The target is a replication protein from Bacillaceae, or possibly one domain of it.

Target sequence: MAKFRMIHTDFWDDPKVVEEMTAEDKYFFLYLLTNSNTTQIGIYQITKKQMAFDMGYSPESVNALLDRFINHHKLVLYNAETREIAIKNWGRYNFNRGGKPVLDCVRAELKNVKDISLISFVGERIEKEEIKFIYDSFTIRTEKNGKKVKPY

Starting binder, a 64-residue minibinder: MSKRELFMYFVKLVNRAIKRARENGDEELLERVFNLTNKFLHLYDEGDIEEMRKVAEELEKLLQ

Co-folded model of the target and the binder:
Amino acid sequence: MAKFRMIHTDFWDDPKVVEEMTAEDKYFFLYLLTNSNTTQIGIYQITKKQMAFDMGYSPESVNALLDRFINHHKLVLYNAETREIAIKNWGRYNFNRGGKPVLDCVRAELKNVKDISLISFVGERIEKEEIKFIYDSFTIRTEKNGKKVKPY
Amino acid sequence: MSKRELFMYFVKLVNRAIKRARENGDEELLERVFNLTNKFLHLYDEGDIEEMRKVAEELEKLLQ
């Protein structure tokens, strides 16, 4: 079955998108939300080379756009060592239906994330209680013979 | 209770416990909730529903 992503029409009602993003910003953001590497959790692996190739952009243009989304819009984190991108407010723009397979799928995908700090970045804005619980659970850990990390 | 129903129930218990702990400044309760959550999720991965139930019951007692 072909993979697809549906973007909520509220994308165009978000003041951050409509009032703060240039046309190029909007195009880049829609690309980040819909490319074939995307997951259900808003954290996925992708290289800057793949971004440039898919969009038909120079590496310099991708770097500039990515920097704008990390430092100006504050909607993205990118870990160049793990090649993982995280998109804040992922759930606002992507349209998913709930259910048991969704919970297990989210949990399974989060287990594959290498940079745990990306999980908390996305999780801060999750509204659905049971989904947020799953994200928050990955920021909880017990260190041996050391400090305990407080849950939530 | 099914595995999923128990999971959802535990989520609600955790949220209540965190709210109470924040309102009271109860760091000991927060630490207990942290430990129970880690244990519960370990058991969830193993599919051990009976032991999951026992962890949920332990959290219930803390909230009485």

All structures were computed, not measured, as was every verdict on whether a change strengthened, weakened or preserved binding.

## Step 1: Asp45

With the starting design as template, glutamate went in place of Asp45, a residue on the binder's second helix that formed salt bridges with the target's Arg107 and Lys111. Predicted affinity fell, and the variant could not be placed reliably on the target. Glutamate keeps the charge but reaches one carbon farther, so geometry may have mattered as well as charge.

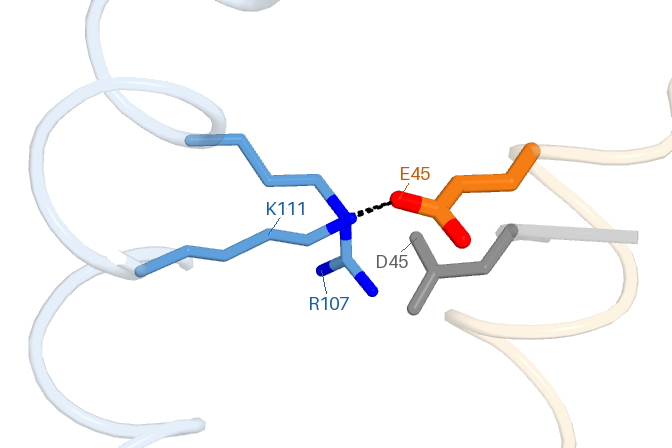
Glutamate in place of Asp45 near Arg107 and Lys111, with the old side chain gray, the new one orange and target residues blue. Here and below, any dashes link polar atoms that lie close in one sampled model; only those that persist from model to model count as bonds in the text.

## Step 2: Phe34

Glutamine was tried in place of Phe34, which rested against the target's Ile140, Arg141, Val149 and Lys150 from the second helix. The variant came out ahead in the prediction and became the template.

Gln34 still touched Ile140 and Arg141 and added a hydrogen bond to the backbone of Ser137. That bond, which a phenyl ring cannot make, may have outweighed the lost packing, including the contact between the binder's Thr37 and the target's Tyr152.

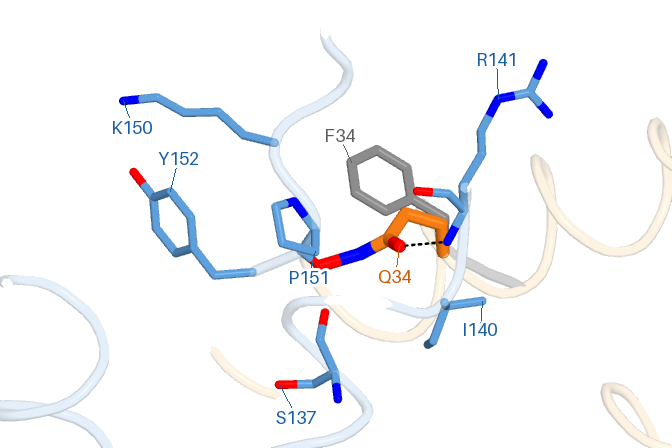
Glutamine in place of Phe34 near Ser137, Ile140 and Arg141, with the old binder laid onto the new pose.

## Step 3: Arg4, Phe7 and Gln34

This step put leucine in place of both Arg4 and Phe7, on the first helix, and arginine in place of Gln34. Arg4 had paired with the target's Glu130, Phe7 had packed against Leu103, Phe133 and Ile134, and Gln34 had bonded to Ser137. The result was expected to be a weaker binder.

The binder shifted. Leu4 met the target's Lys100 and Leu103, Leu7 kept only Phe133, and Arg34 turned to Tyr152, which the binder's Ile18 now touched too. The lost salt bridge, thinner packing and missing Ser137 bond could each have contributed.

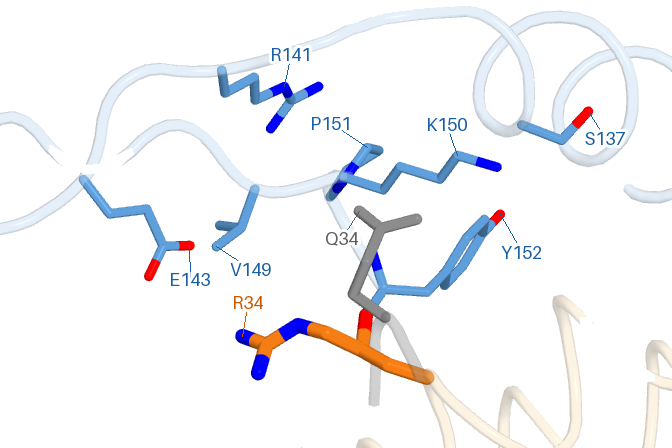
Arginine in place of Gln34, with the target's Ser137, Arg141 and Tyr152.

## Step 4: Val11

Phenylalanine went in place of Val11, a first-helix residue lying against the target's Glu129 and Phe133. Predicted affinity fell sharply, and no dependable pose emerged. The ring was probably too bulky for the space valine filled.

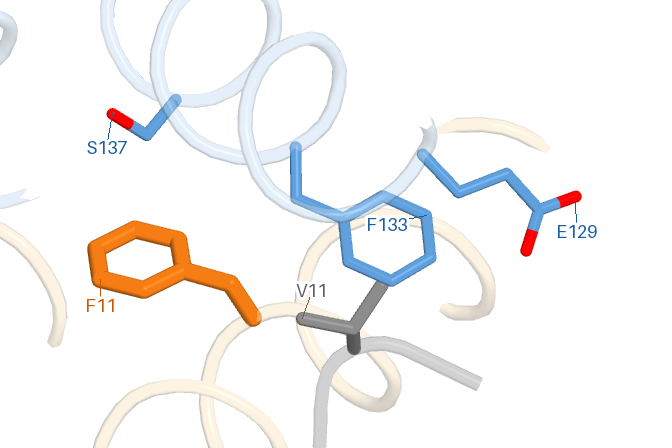
Phenylalanine in place of Val11, beside the target's Glu129 and Phe133.

## Step 5: Phe10, Arg22 and Leu41

Aspartate went in place of Phe10, glutamate in place of Arg22 and phenylalanine in place of Leu41. Phe10 had packed against the target's Phe133, Arg22 had grazed Thr139 and Ile140, and Leu41 had leaned on Arg107.

The variant came out far behind in the prediction, with its position uncertain. A charge beside the target's Phe133 ring was a plausible culprit, though the changes were not tested separately.

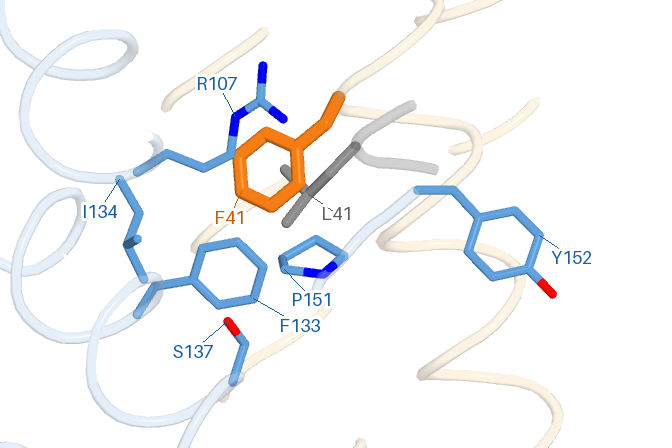
Phenylalanine in place of Leu41, near the target's Arg107, Phe133 and Ile134.

## Step 6: Leu30

Isoleucine was tried in place of Leu30, on the second helix, which only brushed the target's Ile140. Predicted affinity fell. Ile30 packed against the target's Lys144 instead, a contact that does not explain the decline.

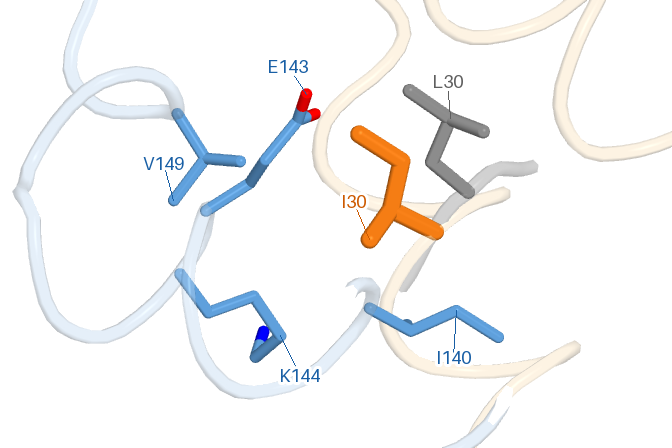
Isoleucine in place of Leu30, with the target's Ile140 and Lys144.

## Step 7: Val11, Gln34 and Asn38

Here tryptophan went in place of Val11, methionine in place of Gln34 and isoleucine in place of Asn38. Val11 had touched the target's Glu129 and Phe133, Gln34 had bonded to Ser137, and Asn38 had no regular partner. The design came out behind in the prediction.

It docked differently, with Trp11 against the target's Leu103, Glu130, Phe133 and Ile134, Met34 against Phe133, Asp136, Ser137 and Ile140, and Ile38 against Ser137. Broader packing apparently did not make up for the altered fit and lost hydrogen bond.

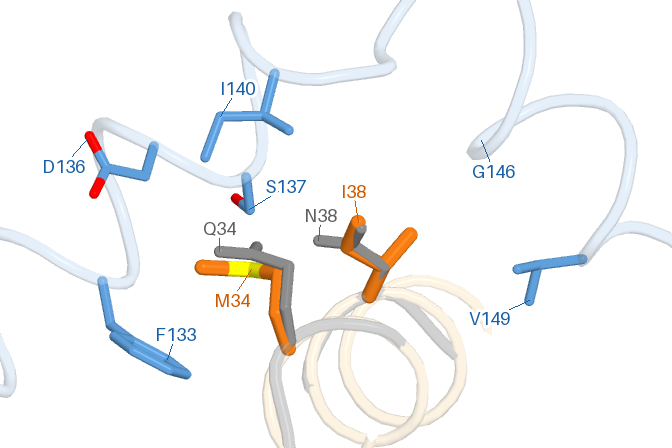
Methionine in place of Gln34 and isoleucine in place of Asn38 near Phe133, Ser137 and Ile140, with the old binder laid onto the new pose.

## Step 8: Lys12, Leu41 and Asp45

This variant had arginine in place of both Lys12 and Leu41, and proline in place of Asp45. Lys12 had formed a salt bridge with the target's Glu129, while Leu41 and Asp45 had both engaged Arg107.

It was expected to be a weaker binder and had no trustworthy pose. Arg41 may have repelled the target's Arg107, and proline both removed an acidic partner and could have distorted the helix.

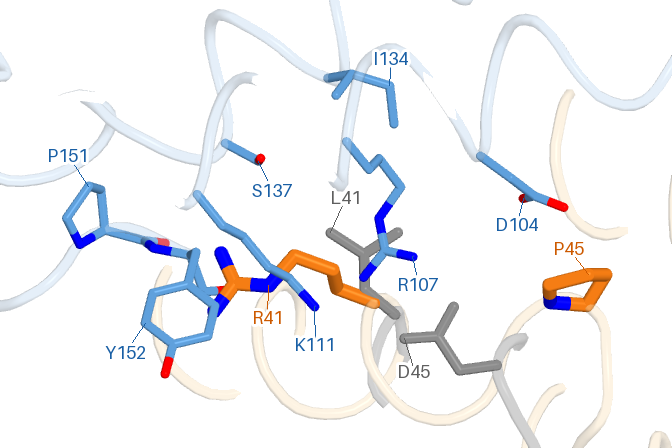
Arginine in place of Leu41 and proline in place of Asp45 near Asp104, Arg107 and Lys111, laid onto the template's pose.

## Step 9: Glu31, Gln34 and Leu41

Glutamine went in place of Glu31, methionine in place of Gln34 and phenylalanine in place of Leu41. These second-helix residues had made a salt bridge to the target's Arg141, a hydrogen bond to Ser137 and a packing contact with Arg107, respectively.

Predicted affinity fell steeply, leaving the docking unresolved. Giving up two neighbouring polar links at once may have loosened this helix's hold.

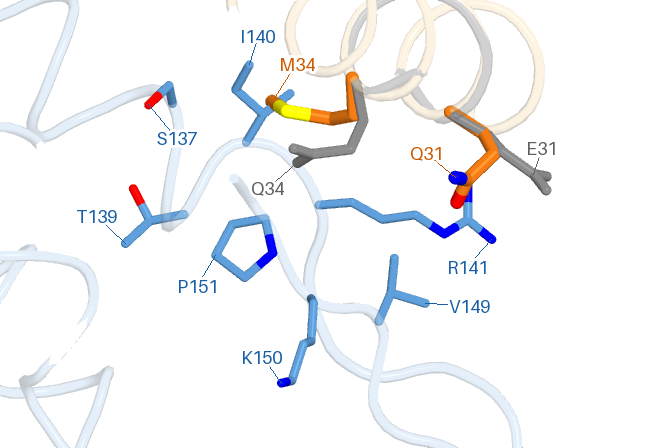
Methionine in place of Gln34 and glutamine in place of Glu31 near Ser137 and Arg141, laid onto the template's pose.

## Step 10: Val11

Asparagine was tried in place of Val11, the neighbour of the target's Glu129 and Phe133. The variant was expected to be a much weaker binder, and its placement was unreliable. Asparagine is close to valine in size but polar. Together with the bulky rings tried earlier, this suggested that the position needed to be both compact and hydrophobic.

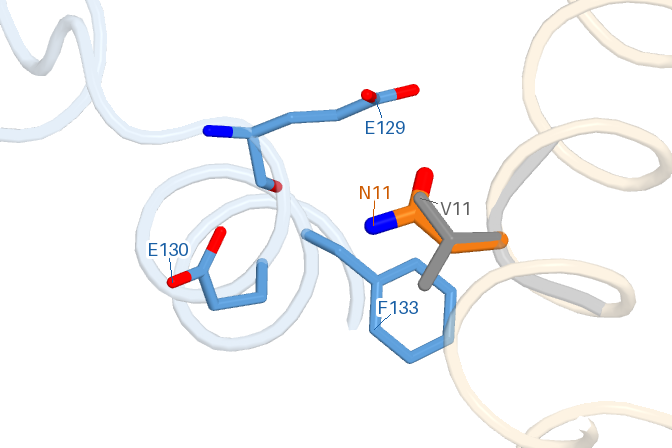
Asparagine in place of Val11 near Glu129 and Phe133, laid onto the template's pose.

## Step 11: Phe7, Arg22 and Asp45

The changes were serine in place of Phe7, tyrosine in place of Arg22 and tryptophan in place of Asp45. Phe7 had covered the target's Leu103, Phe133 and Ile134, Arg22 had skimmed Thr139 and Ile140, and Asp45 had paired with Arg107.

The design came out far behind in the prediction, without a credible pose. Serine probably left the hydrophobic patch uncovered, while tryptophan could not supply the salt bridge.

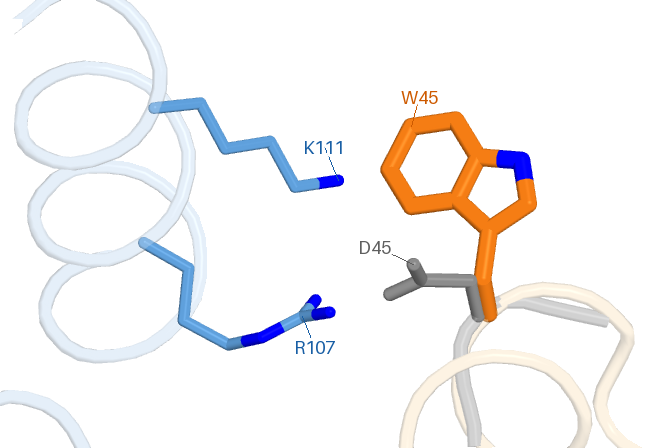
Tryptophan in place of Asp45 near Arg107 and Lys111, laid onto the template's pose.

## Step 12: Glu27, Leu41 and Tyr44

Along the second helix, aspartate went in place of Glu27, phenylalanine in place of Leu41 and lysine in place of Tyr44. Glu27 had no lasting contact, Leu41 lay on the target's Arg107, and Tyr44 just reached Asp104. Predicted affinity fell.

Asp27 grazed the target's Asn145, and Phe41 extended its packing to Phe133 and Ile134. Lys44 paired with Asp104 but sat near the positive Lys100, and the binder's Lys12 lost its bridge to Glu129. Those electrostatic costs may have outweighed the gains.

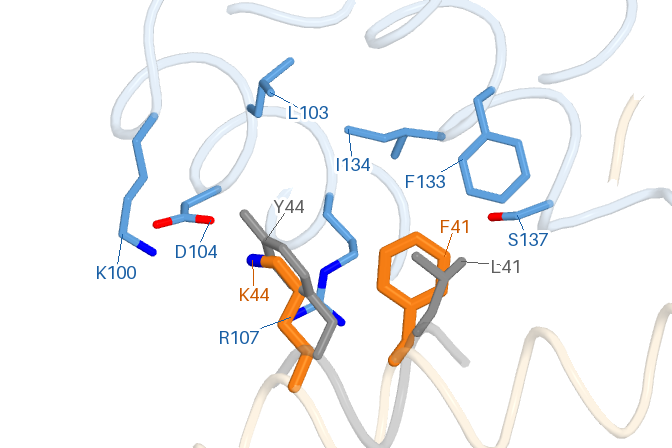
Phenylalanine in place of Leu41 and lysine in place of Tyr44, with the target's Lys100, Asp104, Arg107 and Phe133.

## Step 13: Met8, Phe10 and Leu30

This step put phenylalanine in place of Met8, asparagine in place of Phe10 and isoleucine in place of Leu30. The originals had touched the target's Glu130, Phe133 and, lightly, Ile140, in that order.

Predicted affinity fell a long way, and the pose was uncertain. Ile30 had already fared poorly alone, and the polar residue at position 10 may have added to the cost by removing a partner of the target's Phe133.

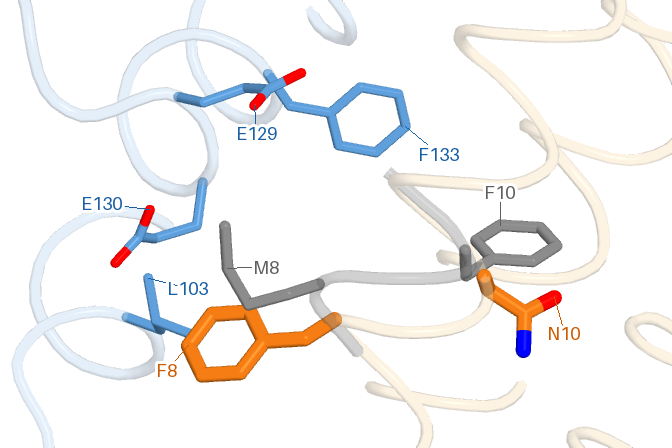
Phenylalanine in place of Met8 and asparagine in place of Phe10, near the target's Glu130 and Phe133.

## Step 14: Gln34

Histidine went in place of Gln34, which bonded to the backbone of the target's Ser137 and packed against Ile140 and Arg141. The variant came out behind in the prediction.

The binder moved, bringing its Arg4 against the target's Lys100, and His34 touched Ile140 and Val149 without bonding to Ser137. The stiffer ring perhaps could not aim a hydrogen-bond donor where glutamine had.

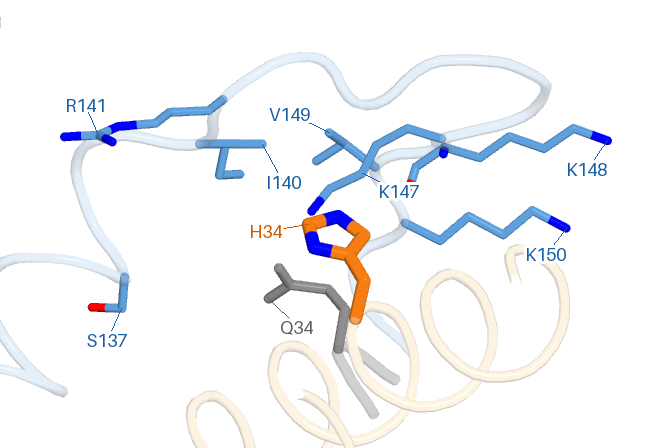
Histidine in place of Gln34, with the target's Ser137, Ile140 and Val149.

## Step 15: Asn38, His42 and Asp45

Phenylalanine went in place of Asn38, threonine in place of His42 and serine in place of Asp45. Of these second-helix residues, only Asp45 had a steady partner, the target's Arg107. The design was expected to be a much stronger binder and became the template.

Phe38 packed against the target's Ser137 and Phe138, and its backbone hydrogen-bonded to Arg107. Thr42 also bonded to Arg107, and Ser45 to Asp104. Elsewhere, the target's Glu129 traded the binder's Val11 and Lys12 for Arg4 and Met8, while Leu41 reached Ile134. Engaging two idle positions probably more than repaid the lost salt bridges, although no single change could be credited.

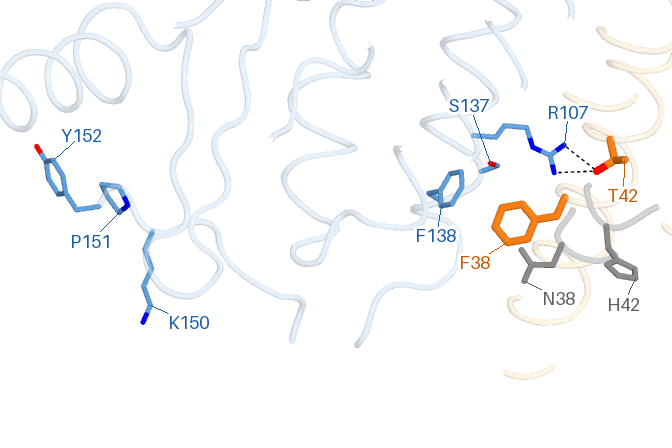
Phenylalanine in place of Asn38 and threonine in place of His42, with the target's Arg107, Ser137 and Phe138.

## Step 16: Tyr44

Phenylalanine was tried in place of Tyr44, which now packed against the target's Leu103 and Glu130 and hydrogen-bonded to the latter. Predicted affinity fell.

Phe44 kept only Leu103, and the binder's Arg4 switched from Glu129 to Glu130. Since the two rings differ by just a hydroxyl, its bond to the target's Glu130 was the likely loss.

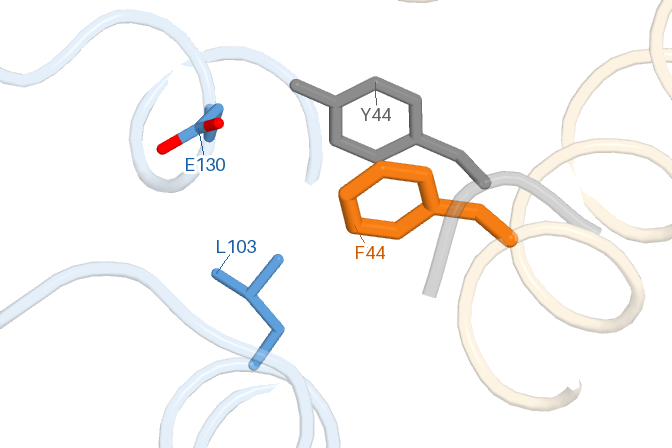
Phenylalanine in place of Tyr44, beside the target's Leu103 and Glu130.

## What the target wants

The best design came from step 15 and carried Gln34, Phe38, Thr42 and Ser45. It came out far ahead of the start in the prediction, with a confidently modelled interface.

Final sequence: MSKRELFMYFVKLVNRAIKRARENGDEELLERVQNLTFKFLTLYSEGDIEEMRKVAEELEKLLQ

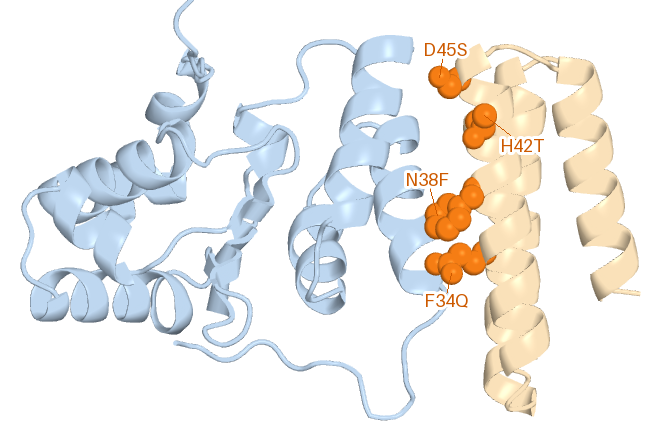
The final complex, with the target pale blue, the binder pale orange and side chains that differ from the start as orange spheres.

The predictions favored hydrophobic cover for the target's Phe133, supplied by the binder's Phe7, Phe10, Val11, Val14 and Leu41. Position 11 did best with compact valine. Polar residues at 7 or 10 and replacements for Leu41 also fared poorly, though only in combinations.

Around that core, the predictions favored well-placed polar groups: above all Gln34 bonding to the backbone of the target's Ser137 and Tyr44 to Glu130, with Arg4 and Glu31 facing Glu129 and Arg141. As a set, an aromatic at 38 against the target's Phe138 and small hydroxyl side chains at 42 and 45, toward Arg107 and Asp104, were strongly preferred.

The changes to avoid, by these predictions, were bulk or polarity at 11, replacements at 34 or 44 that gave up the hydrogen bond, and the seemingly mild isoleucine at 30 or glutamate at 45.